Engineer: What is the target, and where is its site?

Analyst: It is a stanniocalcin-like protein from the mussel Mytilus, possibly just one domain. The site is mostly helical, with a few loop residues.

Engineer: The binder is a nanobody, numbered sequentially along its chain rather than by an antibody scheme.

Target sequence: MTPLRYNMQDVRSECTDWAHNGTCDFYDCFEQRFPCGSSGYALGYGGKYCRKFQQPQFRSLFNAAGQVFLDKMSKCEMDAVLPFYEQQSITCSAEYDMVFKHQEDCYIQSGYCDVVLE

Starting nanobody: QVQLVESGGGLVQAGGSLRLSCAASGFTVSDVDTHWYRQAPGKEREWVAAIMANSDDTHYADSVKGRFTISRDNAKNTVYLQMNSLKPEDTAVYYCNVMIGSVSEPFGYYWGQGTQVTVSS

Predicted structure:
């Protein structure tokens, strides 16, 4: 069982704004509030893929619709994690569980069917 | 074409073990993150485990941590789920899942057809 992590910083409105805007700096805020380390969700998965999706070299491999999909995926994942950021305590594994539980929903909401099927 | 085929399910007594296989074709399994999910009748699909692309990093749901092990055999292009100390609540259809995309390939979110695991008390 992964132990509970209590918050190390208060919720900051700047950080919640970053999550709503799809700004990857949100994951640094998350890590500061709940230090789960380099293998935790915020640094090891969410932040890593968020920043990869923003790299110009990576984005240039996609057409315009594909780039919109990347942006929507990043925002959908942040929206899924934002309620955890706002809690008083979490388990570091619960972030992974919740994000991966909703991963298909994010994929569909981000327009996969619009860019590949039609 | 991308295909995932699960196998290795069956009926087992509580406390027993099973190893599930997810055989992949149409892509190189080590290049993508691979997940196992499960769904019991009348319940929402539940994430179980993941093995990350191009590394041996693994992650597990709390309900299976310490009992299940996800692994990958690159030579066979196959991901495994070793399930030990099985409980009746592990009864479900188990699915493997990948998300494929980047460069010259369109994004795809692919599921296998599933394999039934039944754990009797």
């Amino acid at each position: 069982m992964t132990p509970l992590r209590y918050n190390m910083q208060d919720v900051r409105s700047e950080c919640t704004d970053w999550a709503h805007n799809g700004t990857c700096d949100f994951y640094d805020c998350f890590e500061q509030r709940f230090p789960c380390g380099s293998s935790g969700y915020a640094l090891g998965y969410g932040g890593k893929y968020c920043r990869k999706f923003q790299q110009p070299q990576f984005r240039s491999l996609f057409n315009a619709a594909g780039q919109v999909f990347l942006d929507k995926m990043s925002k959908c994942e942040m929206d899924a994690v934002l309620p955890f950021y706002e809690q008083q305590s979490i388990t570091c594994s619960a972030e992974y569980d919740m994000v991966f539980k909703h991963q298909e929903d994010c994929y569909i909401q981000s327009g996969y069917c619009d860019v590949v099927l039609e | 074409q991308v295909q995932l085929v699960e196998s290795g399910g069956g009926l087992v007594q509580a406390g027993g073990s099973l190893r599930l296989s997810c055989a992949a074709s149409g892509f190189t399994v080590s290049d993508v993150d691979t997940h196992w999910y499960r769904q019991a009748p009348g319940k929402e699909r539940e994430w179980v485990a993941a093995i990350m692309a191009n590394s041996d990093d693994t992650h597990y749901a709390d309900s299976v941590k310490g009992r299940f092990t996800i692994s990958r055999d690159n030579a066979k292009n196959t991901v495994y789920l070793q399930m030990n100390s099985l409980k009746p609540e592990d009864t479900a259809v188990y699915y493997c899942n990948v998300m494929i995309g980047s460069v010259s390939e369109p994004f795809g979110y692919y599921w296998g057809q599933g394999t039934q695991v039944t754990v009797s008390s």

How do we judge changes to it?

Analyst: Each candidate is compared with the reference, the best design so far. All structures and binding outcomes are computational estimates, and none has been measured. The first reference is the starting nanobody, which the prediction cannot place reliably on the target.

Engineer: What happens with D to M at position 33 and H to D at position 35, both in CDR1, plus Y to N at position 109 in CDR3?

Analyst: Predicted binding is reduced. Neither design has a dependable pose, so contacts offer no explanation, and no single change can be blamed.

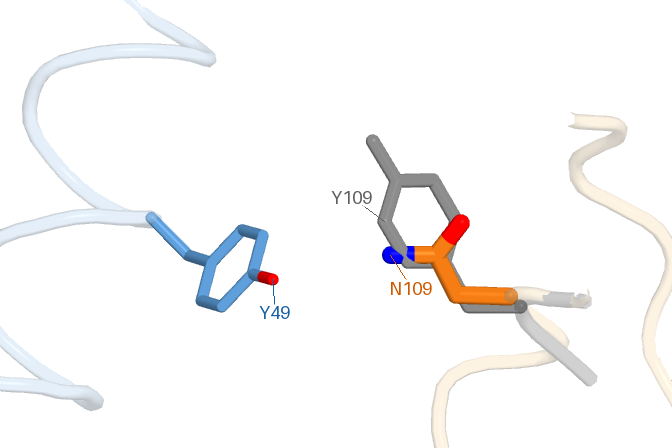
Y to N at position 109 near target Y49, with the old binder laid onto the new pose, the old side chain gray, the new one orange and target residues blue. In every panel, a dashed line is a polar contact in that particular model; some don't hold up in repeat predictions, and the text doesn't count them.

Engineer: And Y to E at position 109 alone?

Analyst: Computed binding goes down. An aromatic ring gives way to a negative charge, but with the placement still uncertain, I cannot tie that to a contact.

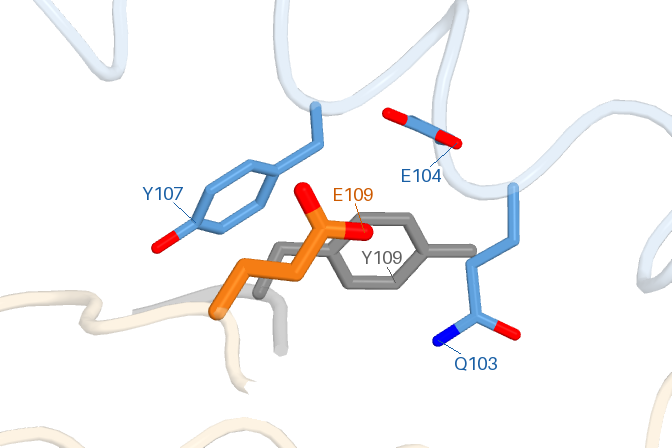
Y to E at position 109, with target Q103, E104 and Y107.

Engineer: What about M to F at position 52, in CDR2?

Analyst: The modelled interface improves. With methionine there is no settled pose, whereas the phenylalanine nestles against target Y45, Y96 and F100. A rigid, nonpolar ring plausibly suits this aromatic cluster better than a flexible chain. This candidate becomes the reference.

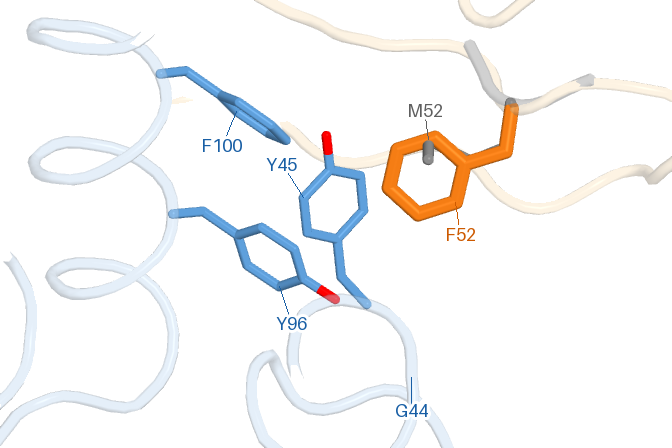
M to F at position 52, with target G44, Y45, Y96 and F100.

Engineer: How does F to Y at the binder's position 107, in CDR3, compare?

Analyst: Predicted binding is essentially unchanged. The phenylalanine touches target F53, F58, F62, F69 and Y107. The tyrosine keeps target F69 and otherwise meets G66, Y112 and V115, apparently trading one set of neighbours for a comparable one. The reference keeps phenylalanine.

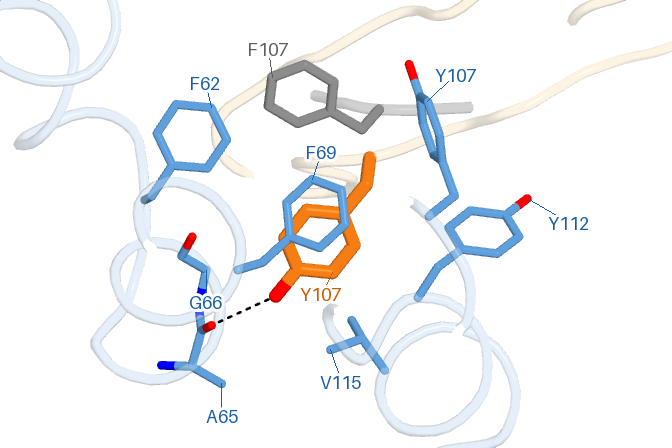
F to Y at binder position 107, with target F62, A65, G66, F69, Y107, Y112 and V115.

Engineer: What does D to S at position 33 do?

Analyst: That candidate is predicted to bind far more weakly. The aspartate hydrogen-bonds to target Y49, and with serine the whole pose becomes uncertain. A carboxylate is a good acceptor for a tyrosine hydroxyl, and the shorter, neutral serine probably cannot stand in for it.

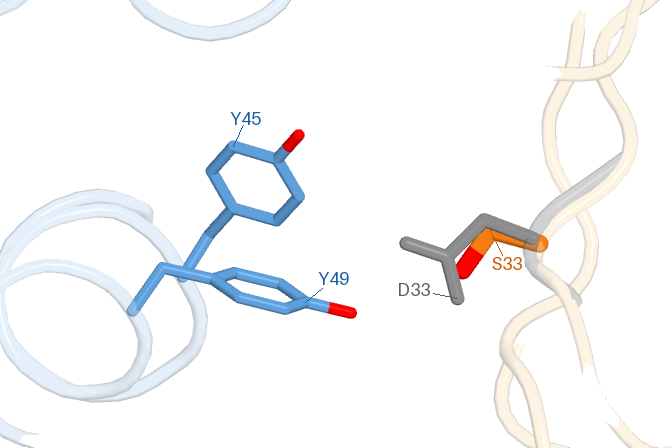
D to S at position 33 near target Y45 and Y49, with the variant laid onto the earlier design's pose.

Engineer: Suppose we change F to Y at position 52.

Analyst: The modelled interface deteriorates sharply. Phenylalanine's fit against target Y45, Y96 and F100 gives way to no reliable placement. The only addition is a hydroxyl, which may lack room or a polar partner there.

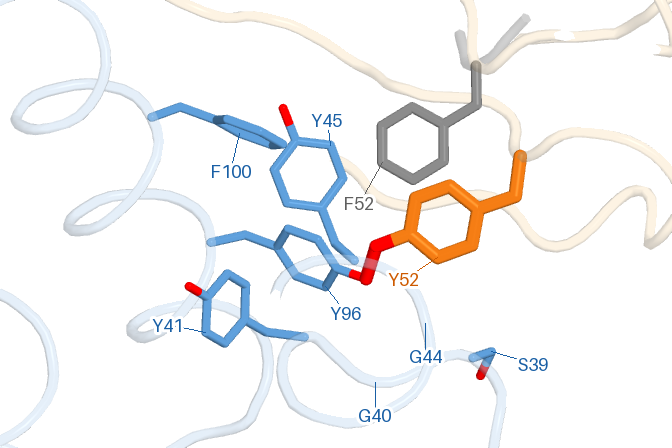
F to Y at position 52, with target residues including Y45, Y96 and F100.

Engineer: What about Y to N at position 109, by itself on this reference?

Analyst: Computed binding goes down steeply. The tyrosine lies against target E104, Y107 and Y112, hydrogen-bonds to the backbone of E104, and uses its own backbone to bond with target Y112. With asparagine the pose is unresolved, perhaps because a small polar amide covers that surface poorly.

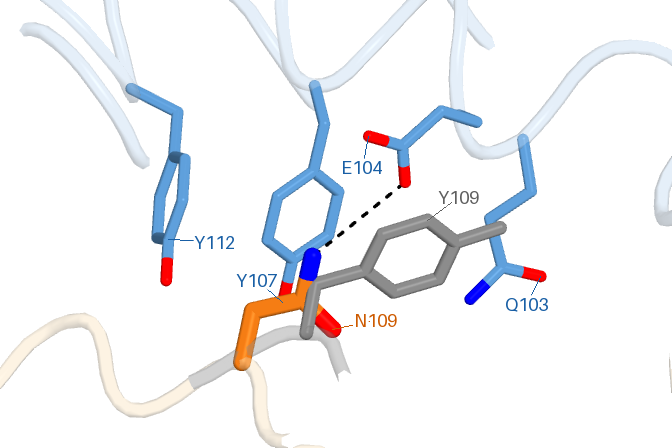
Y to N at position 109, with target Q103, E104, Y107 and Y112.

Engineer: And F to W at position 52?

Analyst: It is predicted to be very damaging. The model no longer finds a trustworthy arrangement. Tryptophan is aromatic too, but its double ring may be too bulky for the space phenylalanine occupies among target Y45, Y96 and F100.

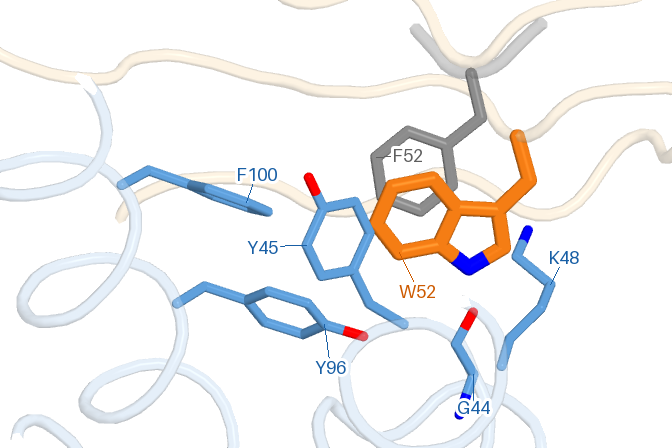
F to W at position 52, with target G44, Y45, K48, Y96 and F100.

Engineer: How does Y to R at position 109 fare?

Analyst: Predicted binding is greatly reduced. Arginine could in principle pair with target E104, yet no dependable pose replaces the tyrosine's contacts with target E104, Y107 and Y112. Together with asparagine and glutamate, it suggests that strongly polar side chains suit this spot poorly, whatever their charge.

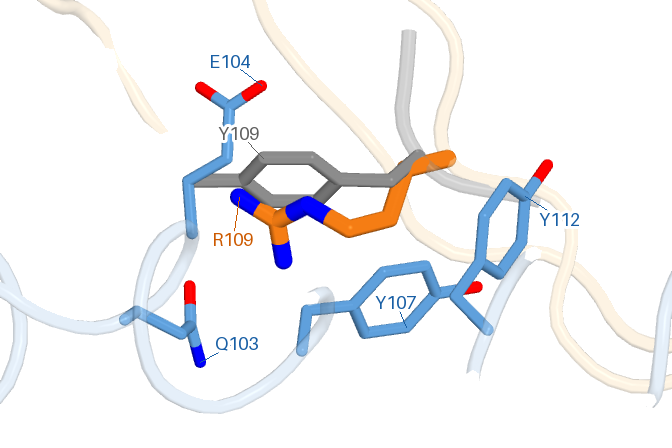
Y to R at position 109, with target Q103, E104, Y107 and Y112.

Engineer: What about M to F at position 99, in CDR3?

Analyst: It is predicted to be tolerated, with no clear gain. Both side chains rest against target Y107, while the binder's F107 loses touch with target F53 and Y107. Either hydrophobic residue seems able to serve, and methionine stays.

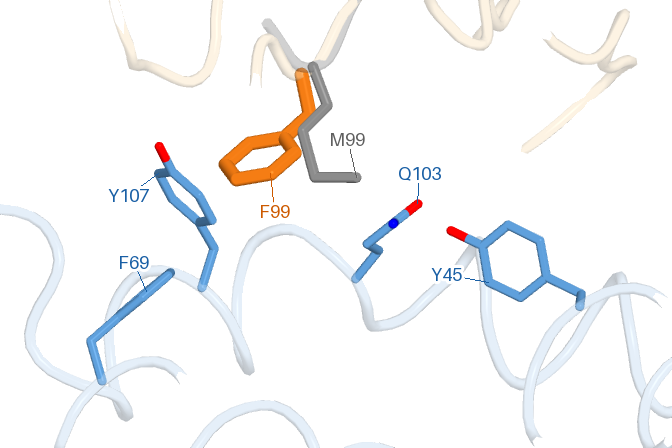
M to F at position 99, with target Y45, F69, Q103 and Y107.

Engineer: And F to A at position 52?

Analyst: Computed binding goes down a long way, and the placement becomes unreliable. A methyl group presumably cannot span target Y45, Y96 and F100 as the ring does. With methionine, tyrosine and tryptophan also behind phenylalanine, this spot appears selective for both size and chemistry.

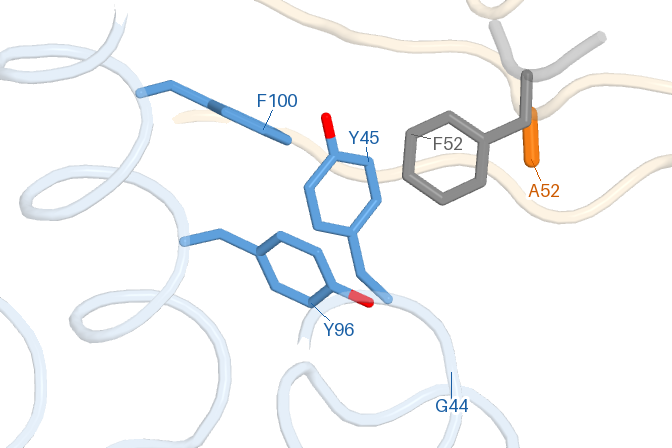
F to A at position 52, with target G44, Y45, Y96 and F100.

Engineer: What follows from H to Y at position 59, in CDR2?

Analyst: The candidate is predicted to bind more weakly. Histidine sits against target Y96, while tyrosine leaves the pose in doubt. The larger ring may fit less well there, so histidine stays.

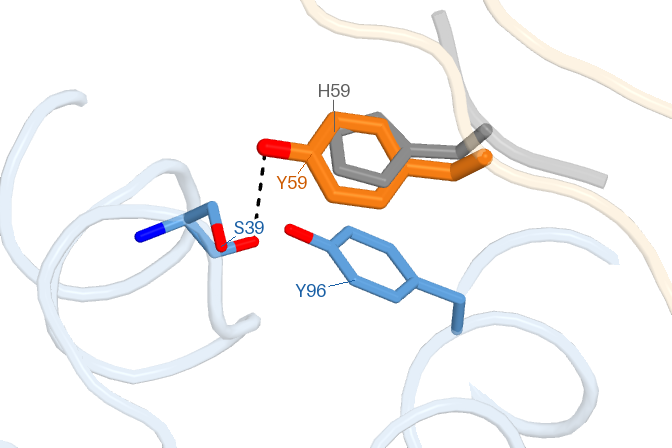
H to Y at position 59, with target S39 and Y96.

Engineer: What about T to M at position 34, in CDR1?

Analyst: Predicted binding is improved. Neither residue makes a consistent target contact. Elsewhere, binder K65 gains a hydrogen bond to target T2, and binder F107 loses contact with target F58. The contacts do not clearly explain the gain, which may be an indirect effect on loop shape. This is the new reference.

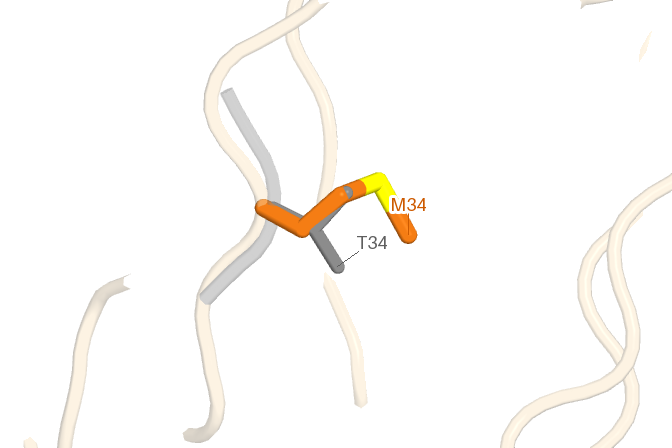
T to M at position 34, with no target residue close enough to be drawn.

Engineer: And G to V at position 101, in CDR3?

Analyst: The candidate is predicted to bind much more tightly. Glycine has no lasting contact, whereas valine reaches target F53 and F69. Binder M99 also picks up target Q103, binder V103 meets target F62, and the backbone of binder I100 hydrogen-bonds to target Y107. Binder K65 loses its bond to target T2, and binder F107 loses target L70. Valine probably fills a hydrophobic gap and may also steady the loop. It is carried forward.

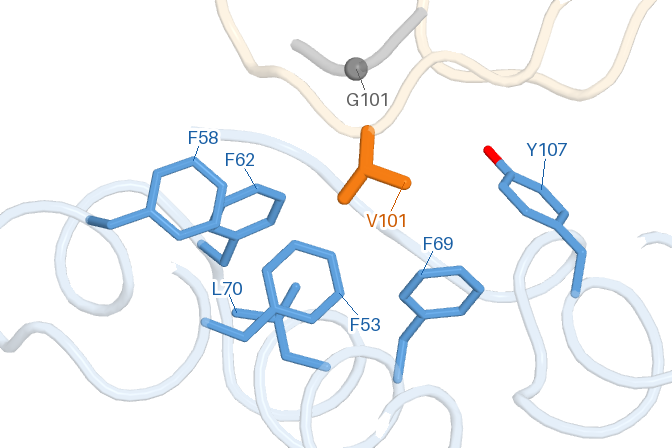
G to V at position 101, with target F53, F58, F62, F69, L70 and Y107.

Engineer: What if CDR3 takes V to A at position 103, P to N at position 106 and Y to V at position 109 together?

Analyst: The combination is predicted to be advantageous. At binder position 103, alanine keeps target L61 but gives up F62. Neither residue at 106 holds a target contact. At 109, tyrosine by now touches target Q103, E104 and Y107, while valine touches E104, Y107 and Y112. Binder M99 gains target E104 and takes over from binder I100 in making a backbone hydrogen bond to target Y107. It loses target M73, and binder F107 loses target Y107.

No single change can take the credit, though position 109 evidently need not be aromatic in this setting. All three enter the reference.

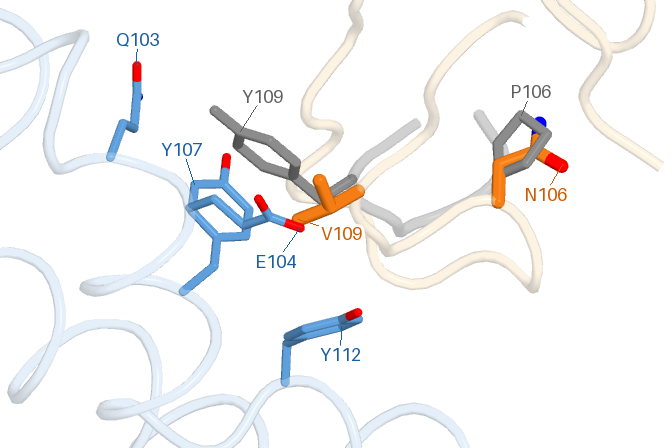
Y to V at position 109 and P to N at position 106, with target Q103, E104, Y107 and Y112.

Engineer: How about G to Q at position 108, in the same loop?

Analyst: The modelled interface deteriorates markedly. Glycine only grazes target Y107 and Y112. Glutamine reaches target V116, binder N106 gains target F62, and binder F107 gains target F53 and L70. However, binder Y37 loses its packing against target F100, and binder M99 loses target Q103 and E104. The added side chain may push the binder out of its seating, at a cost the new contacts do not repay. Glycine stays.

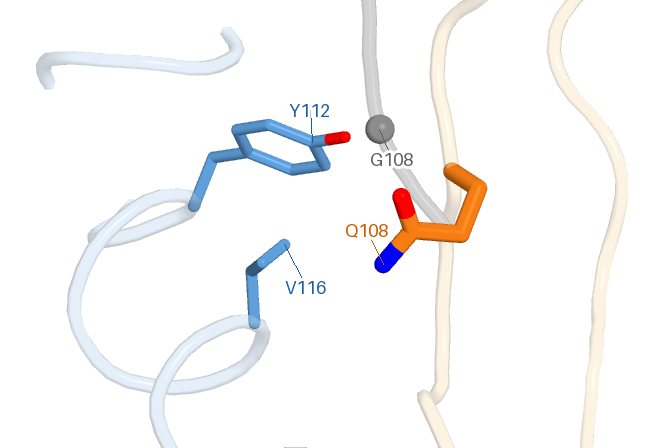
G to Q at position 108, with target Y112 and V116.

Engineer: And T to S at position 58, in CDR2?

Analyst: Computed binding holds about level. Neither residue consistently touches the target, so losing a methyl group probably matters little. The reference keeps threonine.

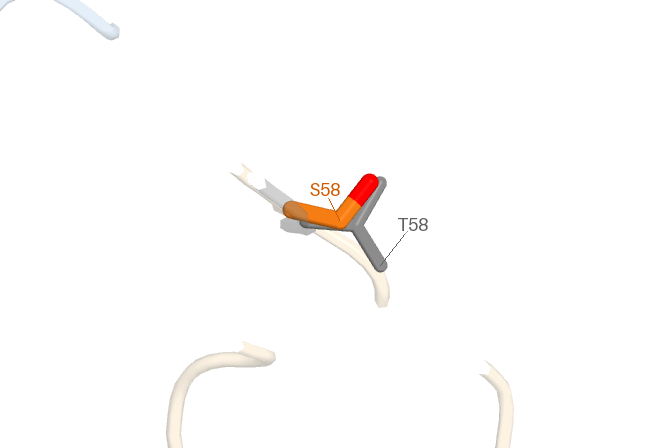
T to S at position 58, with no target residue close enough to be drawn.

Engineer: Which design comes out best overall?

Analyst: The current reference, with M34, F52, V101, A103, N106 and V109 as its differences from the start. It is predicted to bind far more tightly than the starting nanobody, and its modelled interface is confident.

Final nanobody: QVQLVESGGGLVQAGGSLRLSCAASGFTVSDVDMHWYRQAPGKEREWVAAIFANSDDTHYADSVKGRFTISRDNAKNTVYLQMNSLKPEDTAVYYCNVMIVSASENFGVYWGQGTQVTVSS

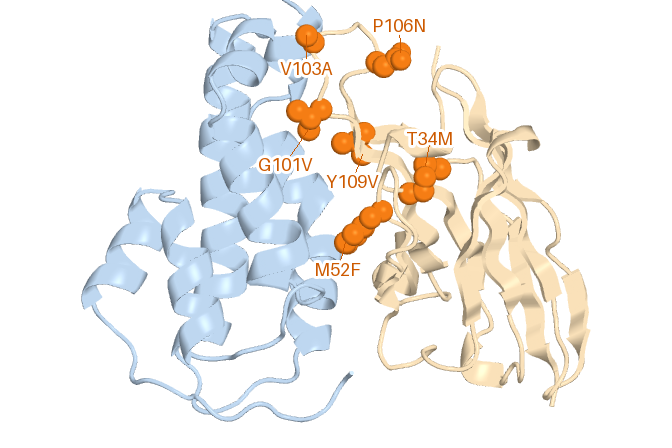
The whole final complex, with the target pale blue, the binder pale orange and side chains that differ from the start as orange spheres.

Engineer: So what does this target want from a binder?

Analyst: The predictions favor nonpolar side chains fitted closely to two aromatic patches. At one, binder F52 meets target Y45, Y96 and F100, supported by binder H35 and the framework's Y37 and W47. At the other, binder V101 meets target F53, F62, F69 and Y107, while binder F107, where tyrosine is tolerated in an earlier design, covers target F62, F69, Y112 and V115. Binder M99 and V109 add hydrophobic contact around target E104 and Y107, and binder A103 touches target L61.

Hydrogen bonds accompany this packing: binder D33 to target Y49, H59 to target Y96, D62 to target S93, W111 to target E104, Y37 to the backbone of target F100, and the M99 backbone to target Y107.

The predictions favor keeping phenylalanine at binder position 52, aspartate at 33, histidine at 59, valine at 101 and glycine at 108. They argue against smaller, bulkier or more polar residues at 52, serine at 33, tyrosine at 59, glutamine at 108, and charged or amide side chains at 109.